The target is YlxQ, a putative ribosomal protein from Bacillota. The site is mostly loops, where several acidic side chains lie near a methionine, a tyrosine and an arginine.

Target sequence: MTPNKILSLLGMAQKAGKISGGAFQVEQSVKSKKARLVIISEDMSERSAKQYKDMCSYHKVPLVKYGDMESLGHAIGKEYRAAVAVNDAGFAESLLKLINASDNGGSRING

The binder is an antibody Fv, numbered sequentially along each chain.

Starting sequences: VH: QVQLVQSGAEVKKPGSSVKVSCKAFGGTLDRVGYSWVRQAPGQGLEWMGRINTIIGKTNYAQKFQGRVTLIADKSTNTAYMELSSLRSEDTAVYYCAGYTFINEVIAISIWGQGTMVTVSS VL: DIQMTQSPSSLSASVGDRVTITCRASQGISNHLAWYQQKPEKAPKSLIYAASSLQSGVPSRFSGSGSGTDFTLTISSLQPEDFATYYCQQNYGRSSTFGGGTKVEIK

Folding the sequences together gives this model.
């Protein structure tokens, strides 16, 4: 998985101003109906992952697991990020397709 | 009610290996993995490494790279630390500690009771 | 590896005193700093994570502050049960490191 198309696309979405990063910003994006996709890191605890899954299910936002805190953070110009919200339908659709097709150890959590 | 129980004390000869176990009891929903920390008699705490049991990623202190192996068995909720090529200066109490992430920061939530490993001829 | 310099190495104080222990990181570690208490022949006890967040069940007389490179653990009113050695730990890098420890002796 090198080069990484998923992380590159996430970085492009960040440069386009379409990413909310971090727990508070992701929560705000989901609850305000801006979020089109939520990506959580695979190194998240079961309790934290359940909290995101429940929130995204309630608000009908797709949720997927991908990457780790370091790789997600670096993709959006930060050191660490456990969760990101993709606030654009086009980027969200493309990212979801790439992640679902990936054999990169990612796992899907249906929302 | 979360508890980490480590295997019993061991006496080892130089050049051999030791494998310390750390079994988790109670809830594991917060746990991301285990850190391993040792303490030589009269000395401070020394970080050896950690294993993220969700993704299987390991990180080792440079000092122990090549001698330490961290293992996790999800089916038994047990972590293991194996240290090879033992020397007398490896005599220490070895701790496992369960960690999680809180707002992207590692937080150790629980410590094992420690395992004394004595290396002598 | 990121070096952690902890000071002082030991101190003596009376019950009721305000005690301050410092840690300095060799590079910026944001708030990825924890504090532990260890009594003789016991496992460490987690006190503080994320530089300033108090672990559950830890008395409010313990507080942590700092960000970047300089961090402080404060005990606002020292109690007899606070006789222990205290360690800081950075968790910012791919490898972690502890400070050298501070032994607090109660007069």
């Amino acid at each position: 998985m090198t080069p990484n198309k998923i992380l590159s696309l996430l970085g492009m979405a960040q440069k386009a101003g379409k990413i909310s990063g971090g727990a508070f910003q992701v929560e705000q994006s989901v609850k305000s109906k801006k979020a089109r996709l939520v990506i959580i890191s695979e190194d998240m605890s079961e309790r934290s992952a359940k909290q995101y899954k429940d929130m995204c299910s309630y608000h009908k936002v797709p949720l997927v697991k991908y990457g780790d805190m370091e790789s997600l953070g670096h993709a959006i110009g930060k050191e660490y990020r456990a969760a990101v919200a993709v606030n654009d339908a086009g980027f969200a659709e493309s990212l979801l397709k790439l992640i679902n097709a990936s054999d990169n150890g990612g796992s899907r959590i249906n929302g | 009610q979360v508890q980490l129980v480590q295997s019993g004390a061991e006496v080892k000869k130089p050049g051999s290996s030791v494998k310390v176990s750390c079994k988790a009891f109670g809830g594991t929903l917060d746990r991301v993995g285990y850190s391993w920390v040792r303490q030589a008699p009269g000395q401070g705490l020394e970080w050896m490494g950690r294993i993220n049991t969700i993704i299987g990623k390991t990180n080792y202190a440079q000092k122990f790279q090549g001698r330490v192996t961290l293992i996790a068995d999800k089916s038994t909720n047990t972590a293991y630390m194996e240290l090879s090529s033992l020397r007398s200066e490896d005599t220490a109490v070895y701790y496992c500690a369960g960690y999680t992430f809180i707002n992207e920061v590692i937080a150790i939530s629980i410590w094992g009771q420690g395992t004394m490993v004595t290396v002598s001829s | 590896d990121i070096q952690m310099t902890q000071s002082p190495s030991s101190l003596s104080a009376s019950v009721g005193d305000r005690v301050t222990i410092t840690c300095r990181a060799s590079q910026g570690i944001s708030n990825h700093l924890a504090w532990y208490q260890q009594k003789p022949e016991k496992a460490p006890k987690s006190l503080i994570y994320a530089a300033s967040s108090l672990q559950s069940g830890v008395p409010s007389r313990f507080s942590g502050s700092g960000s970047g490179t300089d961090f402080t653990l404060t005990i606002s009113s020292l109690q007899p049960e606070d006789f222990a050695t205290y360690y800081c730990q950075q968790n910012y890098g791919r490898s972690s490191t502890f400070g050298g420890g501070t032994k607090v002796e109660i007069k």

All structures and outcomes here are model predictions, and none has been checked by experiment. Each design is compared with the template, the best design so far, which at first is the starting antibody.

What follows from heavy-chain D30S plus light-chain Y92D + R94P? The design ranks far lower, with no reliable pose. In the template, heavy-chain Asp30 forms a salt bridge with the target's Arg47, light-chain Arg94 forms another with Glu70, and light-chain Tyr92 rests against Glu79. Removing both charge pairs while placing an acid beside a glutamate probably compounds the cost.

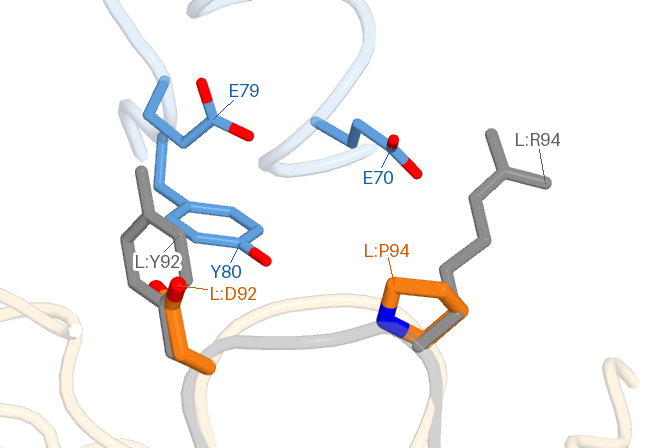
Light-chain Y92D + R94P laid onto the earlier pose near Glu70, Glu79 and Tyr80, with old side chains gray, new ones orange and target residues blue. The close-ups each come from a single predicted structure, whose polar contacts are dashed; the text follows the consensus of the predictions, so the two can differ.

How does heavy-chain I54V + Y99W fare? Predicted affinity is essentially unchanged, so the template stays. The smaller valine still meets the target's Asp43, and neither ring at heavy-chain 99 holds a steady contact. Heavy-chain Asn52 gains a hydrogen bond to Asp43 while Leu29 loses its backbone bonds to the target, and such changes may cancel.

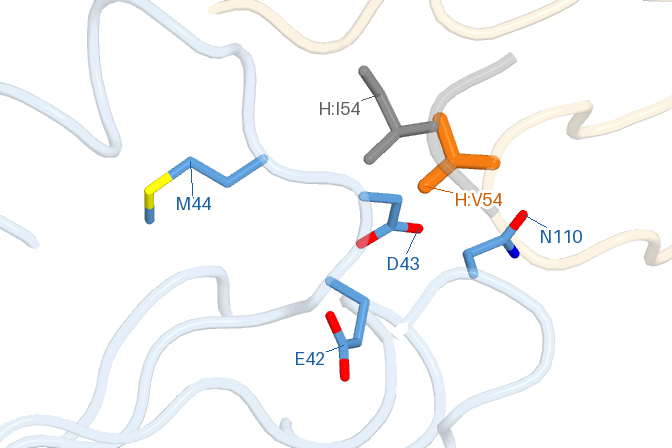
Heavy-chain I54V with the target's Glu42, Asp43 and Met44.

What about heavy-chain L29N + F101I? The modelled interface deteriorates sharply and no dependable pose emerges. Leu29 had bonded through its backbone to the target's Glu46 and Arg47, while Phe101 lay against Met69. A flat ring suits methionine's flexible, sulfur-bearing chain, and isoleucine may cover it less well, though either swap could be responsible.

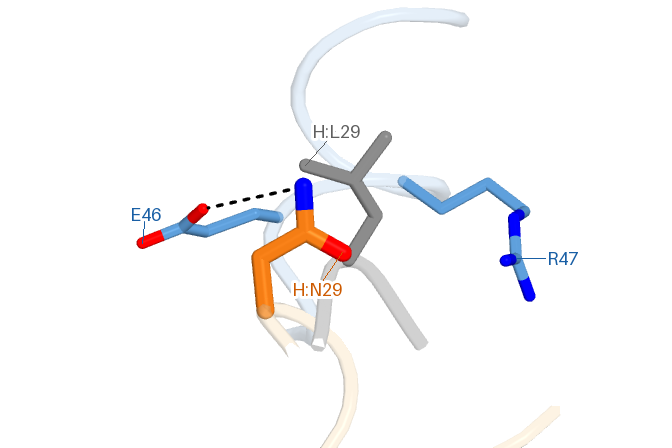
Heavy-chain L29N with the target's Glu46 and Arg47.

What does heavy-chain F101Y plus light-chain G93L do? It ranks higher and becomes the template. Tyr101 keeps the contact with the target's Met69 and now also packs against Tyr80 and hydrogen-bonds to it. Leu93 supplies a side chain against Tyr80, which glycine only grazed. Fuller enclosure of that ring is a plausible reason, although the swaps cannot be credited separately.

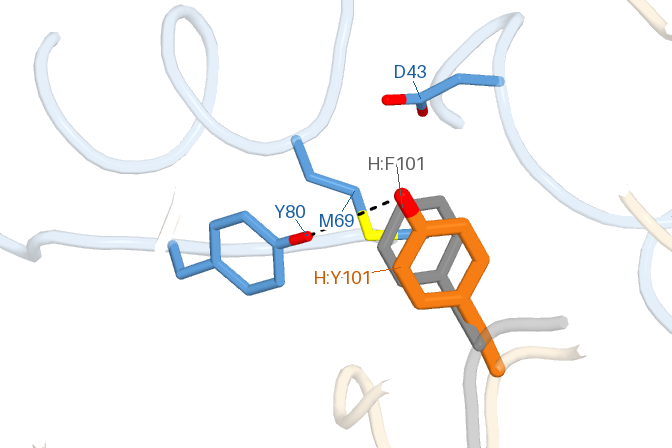
Heavy-chain F101Y with the target's Asp43, Met69 and Tyr80.

Where does heavy-chain D30N + E104D lead? Predicted affinity falls steeply, and the pose becomes uncertain. Glu104, in CDR-H3, had touched the target's Met69, Tyr80, Arg81 and Ala82 and accepted a hydrogen bond from the Ala82 backbone. Aspartate keeps the charge but is one carbon shorter and may not reach. Asn30 also lacks the charge that paired with Arg47.

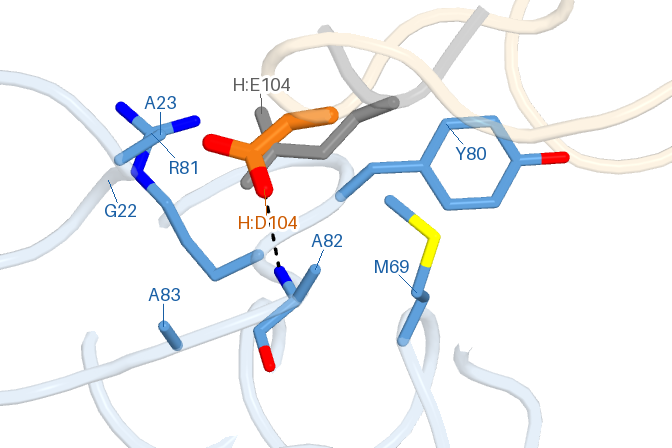
Heavy-chain E104D with the target's Met69, Tyr80, Arg81 and Ala82.

What happens with heavy-chain L29F + Y101V plus light-chain Y92L? This is a poorer predicted binder. Phe29 loses the backbone bond to the target's Arg47, and Leu92 sits against Tyr80 instead of Glu79. Val101 still touches Met69 but gives up both packing and hydrogen bonding with Tyr80, suggesting that a small side chain cannot span the two.

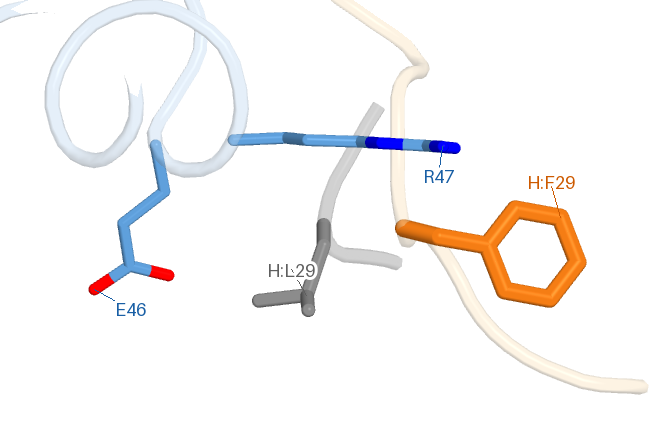
Heavy-chain L29F with the target's Glu46 and Arg47.

How is heavy-chain K57N + E104K judged? The calculation strongly disfavors it and finds no trustworthy pose. Lys57 had formed a salt bridge with the target's Asp68, which neutral asparagine cannot do. Lys104 puts a positive charge where the glutamate lay beside Arg81, and it cannot accept the Ala82 backbone hydrogen bond. Both changes plausibly spoil the charge match.

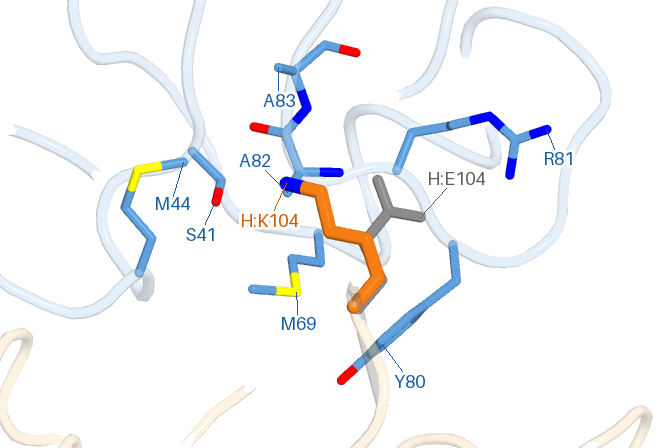
Heavy-chain E104K laid onto the earlier pose near the target's Met69, Tyr80, Arg81 and Ala82.

What comes of heavy-chain R31T + K57G + Y101F? The design ranks lower. Arg31 had only brushed the target's Ser45, and threonine makes no lasting contact. Gly57 drops the salt bridge to Asp68, while Phe101 still packs against Met69 and Tyr80 but has no hydroxyl for bonding. Heavy-chain Asp30 also lets go of Arg47. New hydrogen bonds elsewhere apparently do not make up for these losses.

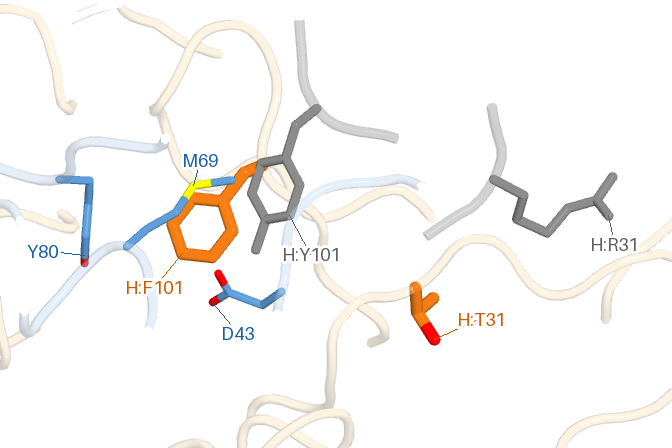
Heavy-chain Y101F + R31T with the target's Asp43, Met69 and Tyr80.

And heavy-chain I54Y + E104Y plus light-chain Y92H? It is a much poorer predicted binder, without a settled pose. Tyr104 replaces a slender, charged side chain with a bulky ring that may not fit beside the target's Arg81 and Ala82. Tyr54 adds bulk where isoleucine scarcely met the target, and His92 shrinks the ring that lay against Glu79. Their separate effects are unknown.

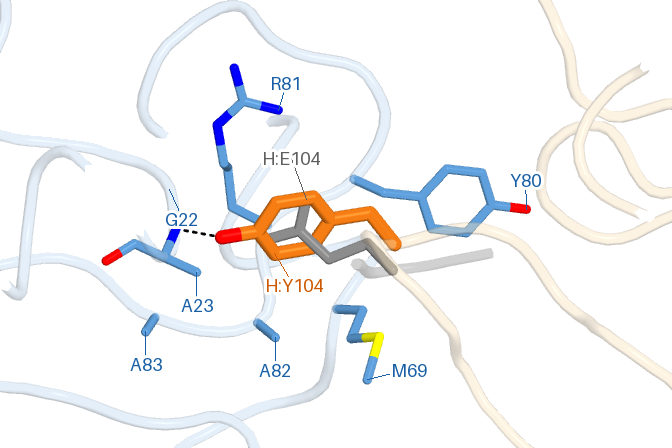
Heavy-chain E104Y with the target's Met69, Tyr80, Arg81 and Ala82.

What is the effect of heavy-chain L29F + V32N + I55S? Predicted affinity drops a long way, and the antibody cannot be placed with confidence. Leu29 had bonded to the target's Arg47 backbone, Val32 had leaned on Ser45, and Ile55 on Glu42 and Asp43. Even polar residues offer carbon surfaces for packing, which asparagine and serine may cover less well.

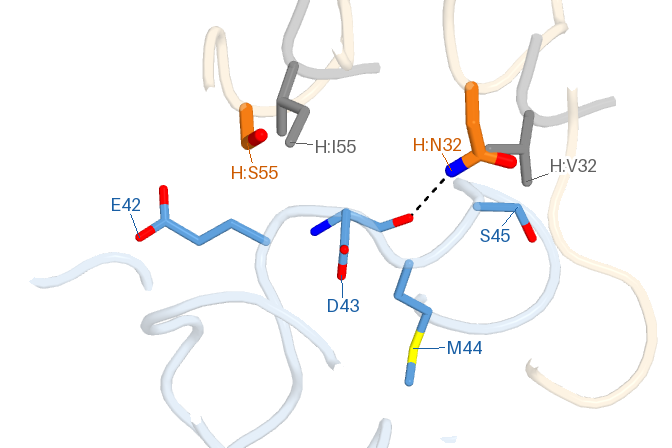
Heavy-chain V32N + I55S with the target's Glu42, Asp43 and Ser45.

How does the calculation treat heavy-chain L29F + E104S plus light-chain Y92P? It ranks the design far lower and yields no firm pose. Serine has neither the length nor the charge that Glu104 brought to the target's Arg81 and Ala82. Proline removes the ring against Glu79 and constrains CDR-L3, while Phe29 again alters the residue beside Arg47. Any of these could contribute.

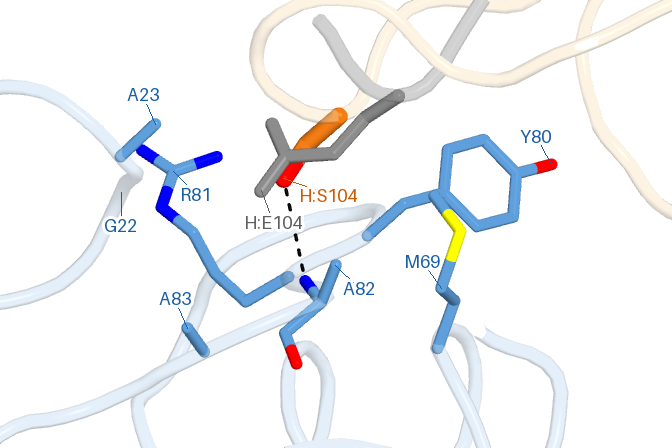
Heavy-chain E104S with the target's Tyr80, Arg81 and Ala82.

What does heavy-chain N52R + I54D bring? The modelled interface deteriorates severely, leaving no credible pose. Asn52 had hydrogen-bonded to the backbone of the target's Asp43. Arginine might seem to suit an acidic loop, but it is probably too long for that close contact. Asp54 meanwhile introduces negative charge near Glu42 and Glu46.

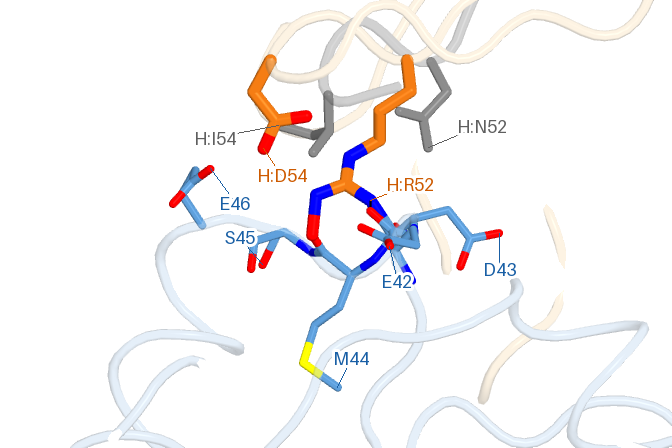
Heavy-chain N52R + I54D with the target's Glu42, Asp43 and Glu46.

What of heavy-chain L29P + D30N + Y101D? It is heavily disfavored by the calculation, and the pose shifts. Pro29 loses the backbone bond to the target's Arg47, and Asn30 touches that arginine without a salt bridge. Asp101 leaves Met69 and Tyr80 to hydrogen-bond with Ser45, seemingly a poor exchange for aromatic packing.

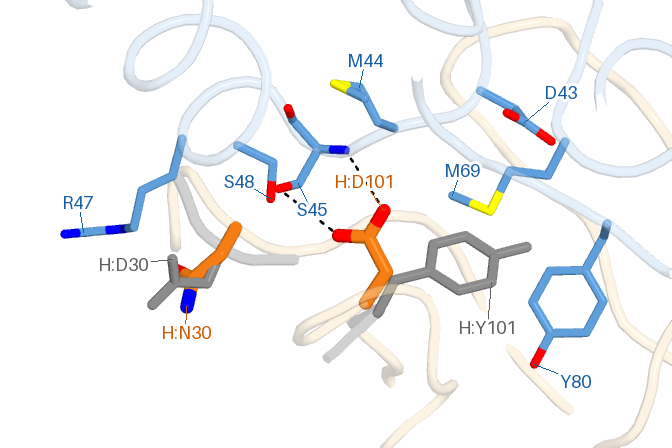
Heavy-chain Y101D + D30N with the target's Ser45, Arg47, Met69 and Tyr80.

What happens with heavy-chain I55V + Y99W plus light-chain S95P? Predicted affinity rises greatly, and this design becomes the template. Val55 packs against the target's Asp68, whereas isoleucine lay against Glu42 and Asp43. Heavy-chain Asn52, Ile54 and Tyr101 all make new contacts with Asp43, while Asp30 and Val32 release Arg47 and Ser45.

Neither Trp99 nor Pro95 steadily touches the target, so the contacts do not fully explain the gain. They may shape their loops, although Y99W brought no net change in its earlier pairing.

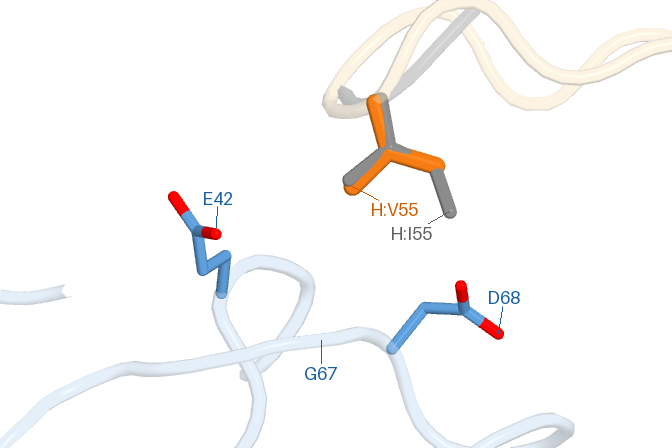
Heavy-chain I55V with the target's Glu42, Gly67 and Asp68, the old binder laid onto the new pose.

How does heavy-chain R50L + I106L plus light-chain Y92Q compare? It ranks lower. Gln92 preserves both the packing against the target's Glu79 and the backbone bond to Tyr80. Leu106, however, loses isoleucine's contact with Tyr80, so branching may matter here. Leu50 gives up arginine's glancing contacts with Glu70 and Tyr80, along with a positive charge near an acidic patch.

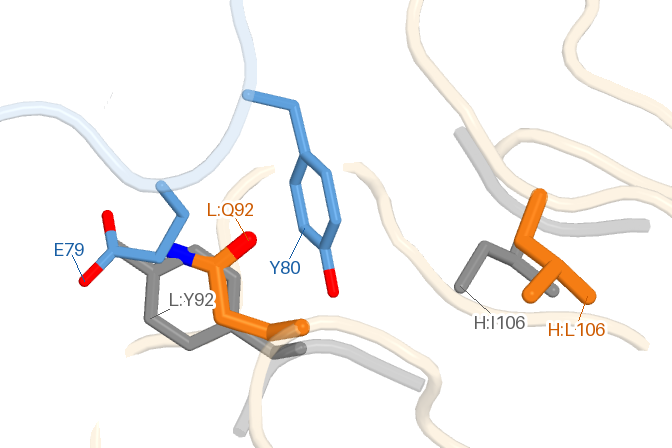
Light-chain Y92Q plus heavy-chain I106L with the target's Glu79 and Tyr80.

What results from heavy-chain R50I + I54N? The design is a far poorer predicted binder, with no convincing pose. The positive charge near the target's Glu70 is again removed, and polar asparagine replaces the isoleucine resting on Asp43. Valine was tolerated at heavy-chain 54 earlier, hinting that a compact nonpolar side chain suits it.

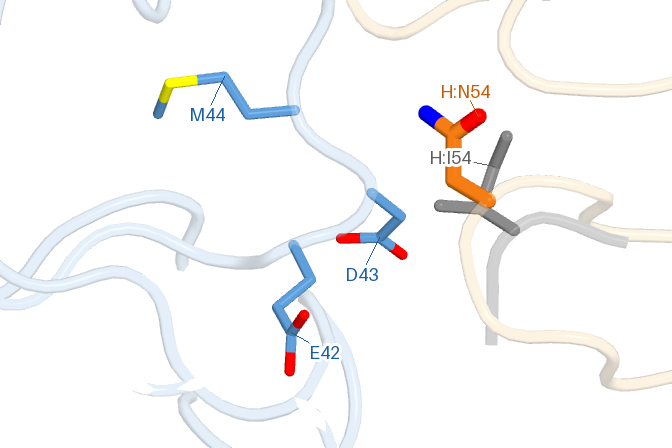
Heavy-chain I54N with the target's Glu42, Asp43 and Met44.

And what about heavy-chain N52R plus light-chain N91F? Predicted affinity falls sharply, and no pose is well supported. Arginine again replaces the short amide bonded to the target's Asp43. Asn91 had bonded to Tyr80 through its backbone, which phenylalanine could do in principle, but the larger ring may crowd the loops around it.

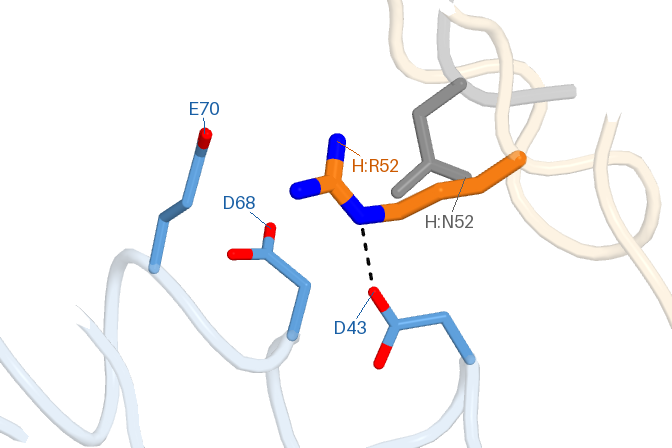
Heavy-chain N52R with the target's Asp43, Asp68 and Glu70.

The best design overall carries heavy-chain I55V + Y99W + F101Y plus light-chain G93L + S95P. It ranks far higher than the start, and its interface is predicted with confidence.

Final sequences: VH: QVQLVQSGAEVKKPGSSVKVSCKAFGGTLDRVGYSWVRQAPGQGLEWMGRINTIVGKTNYAQKFQGRVTLIADKSTNTAYMELSSLRSEDTAVYYCAGWTYINEVIAISIWGQGTMVTVSS VL: DIQMTQSPSSLSASVGDRVTITCRASQGISNHLAWYQQKPEKAPKSLIYAASSLQSGVPSRFSGSGSGTDFTLTISSLQPEDFATYYCQQNYLRPSTFGGGTKVEIK

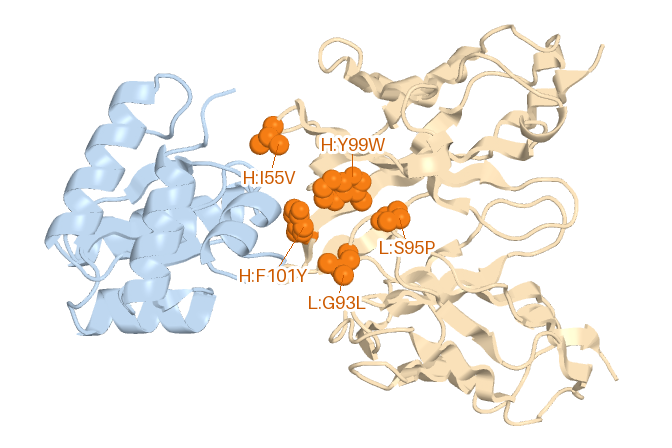
The final complex, with the target pale blue, the binder pale orange and side chains that differ from the start as orange spheres.

So what does this target want? The predictions favor enclosing its Tyr80 with heavy-chain Tyr101 and Ile106 and light-chain His32, backed by backbone hydrogen bonds from light-chain Asn91 and Tyr92. Heavy-chain 101 does best with a large ring that also reaches Met69 and Asp43, while light-chain Tyr92 and Leu93 cover Glu79.

They also favor matched charges: heavy-chain Lys57 against the target's Asp68 and Glu70, light-chain Arg94 against Glu70, and heavy-chain Glu104 against Arg81 and the Ala82 backbone. In CDR-H2 they favor a short hydrogen-bonding residue at 52 and compact nonpolar ones at 54 and 55. The early contacts with the target's Ser45 and Arg47 appear dispensable.

The calculations argue against replacing heavy-chain Glu104, putting arginine at heavy-chain 52, removing the positive charges at heavy-chain 50 and 57, or adding acids beside the target's own. Because every design combines swaps, these preferences remain inferences.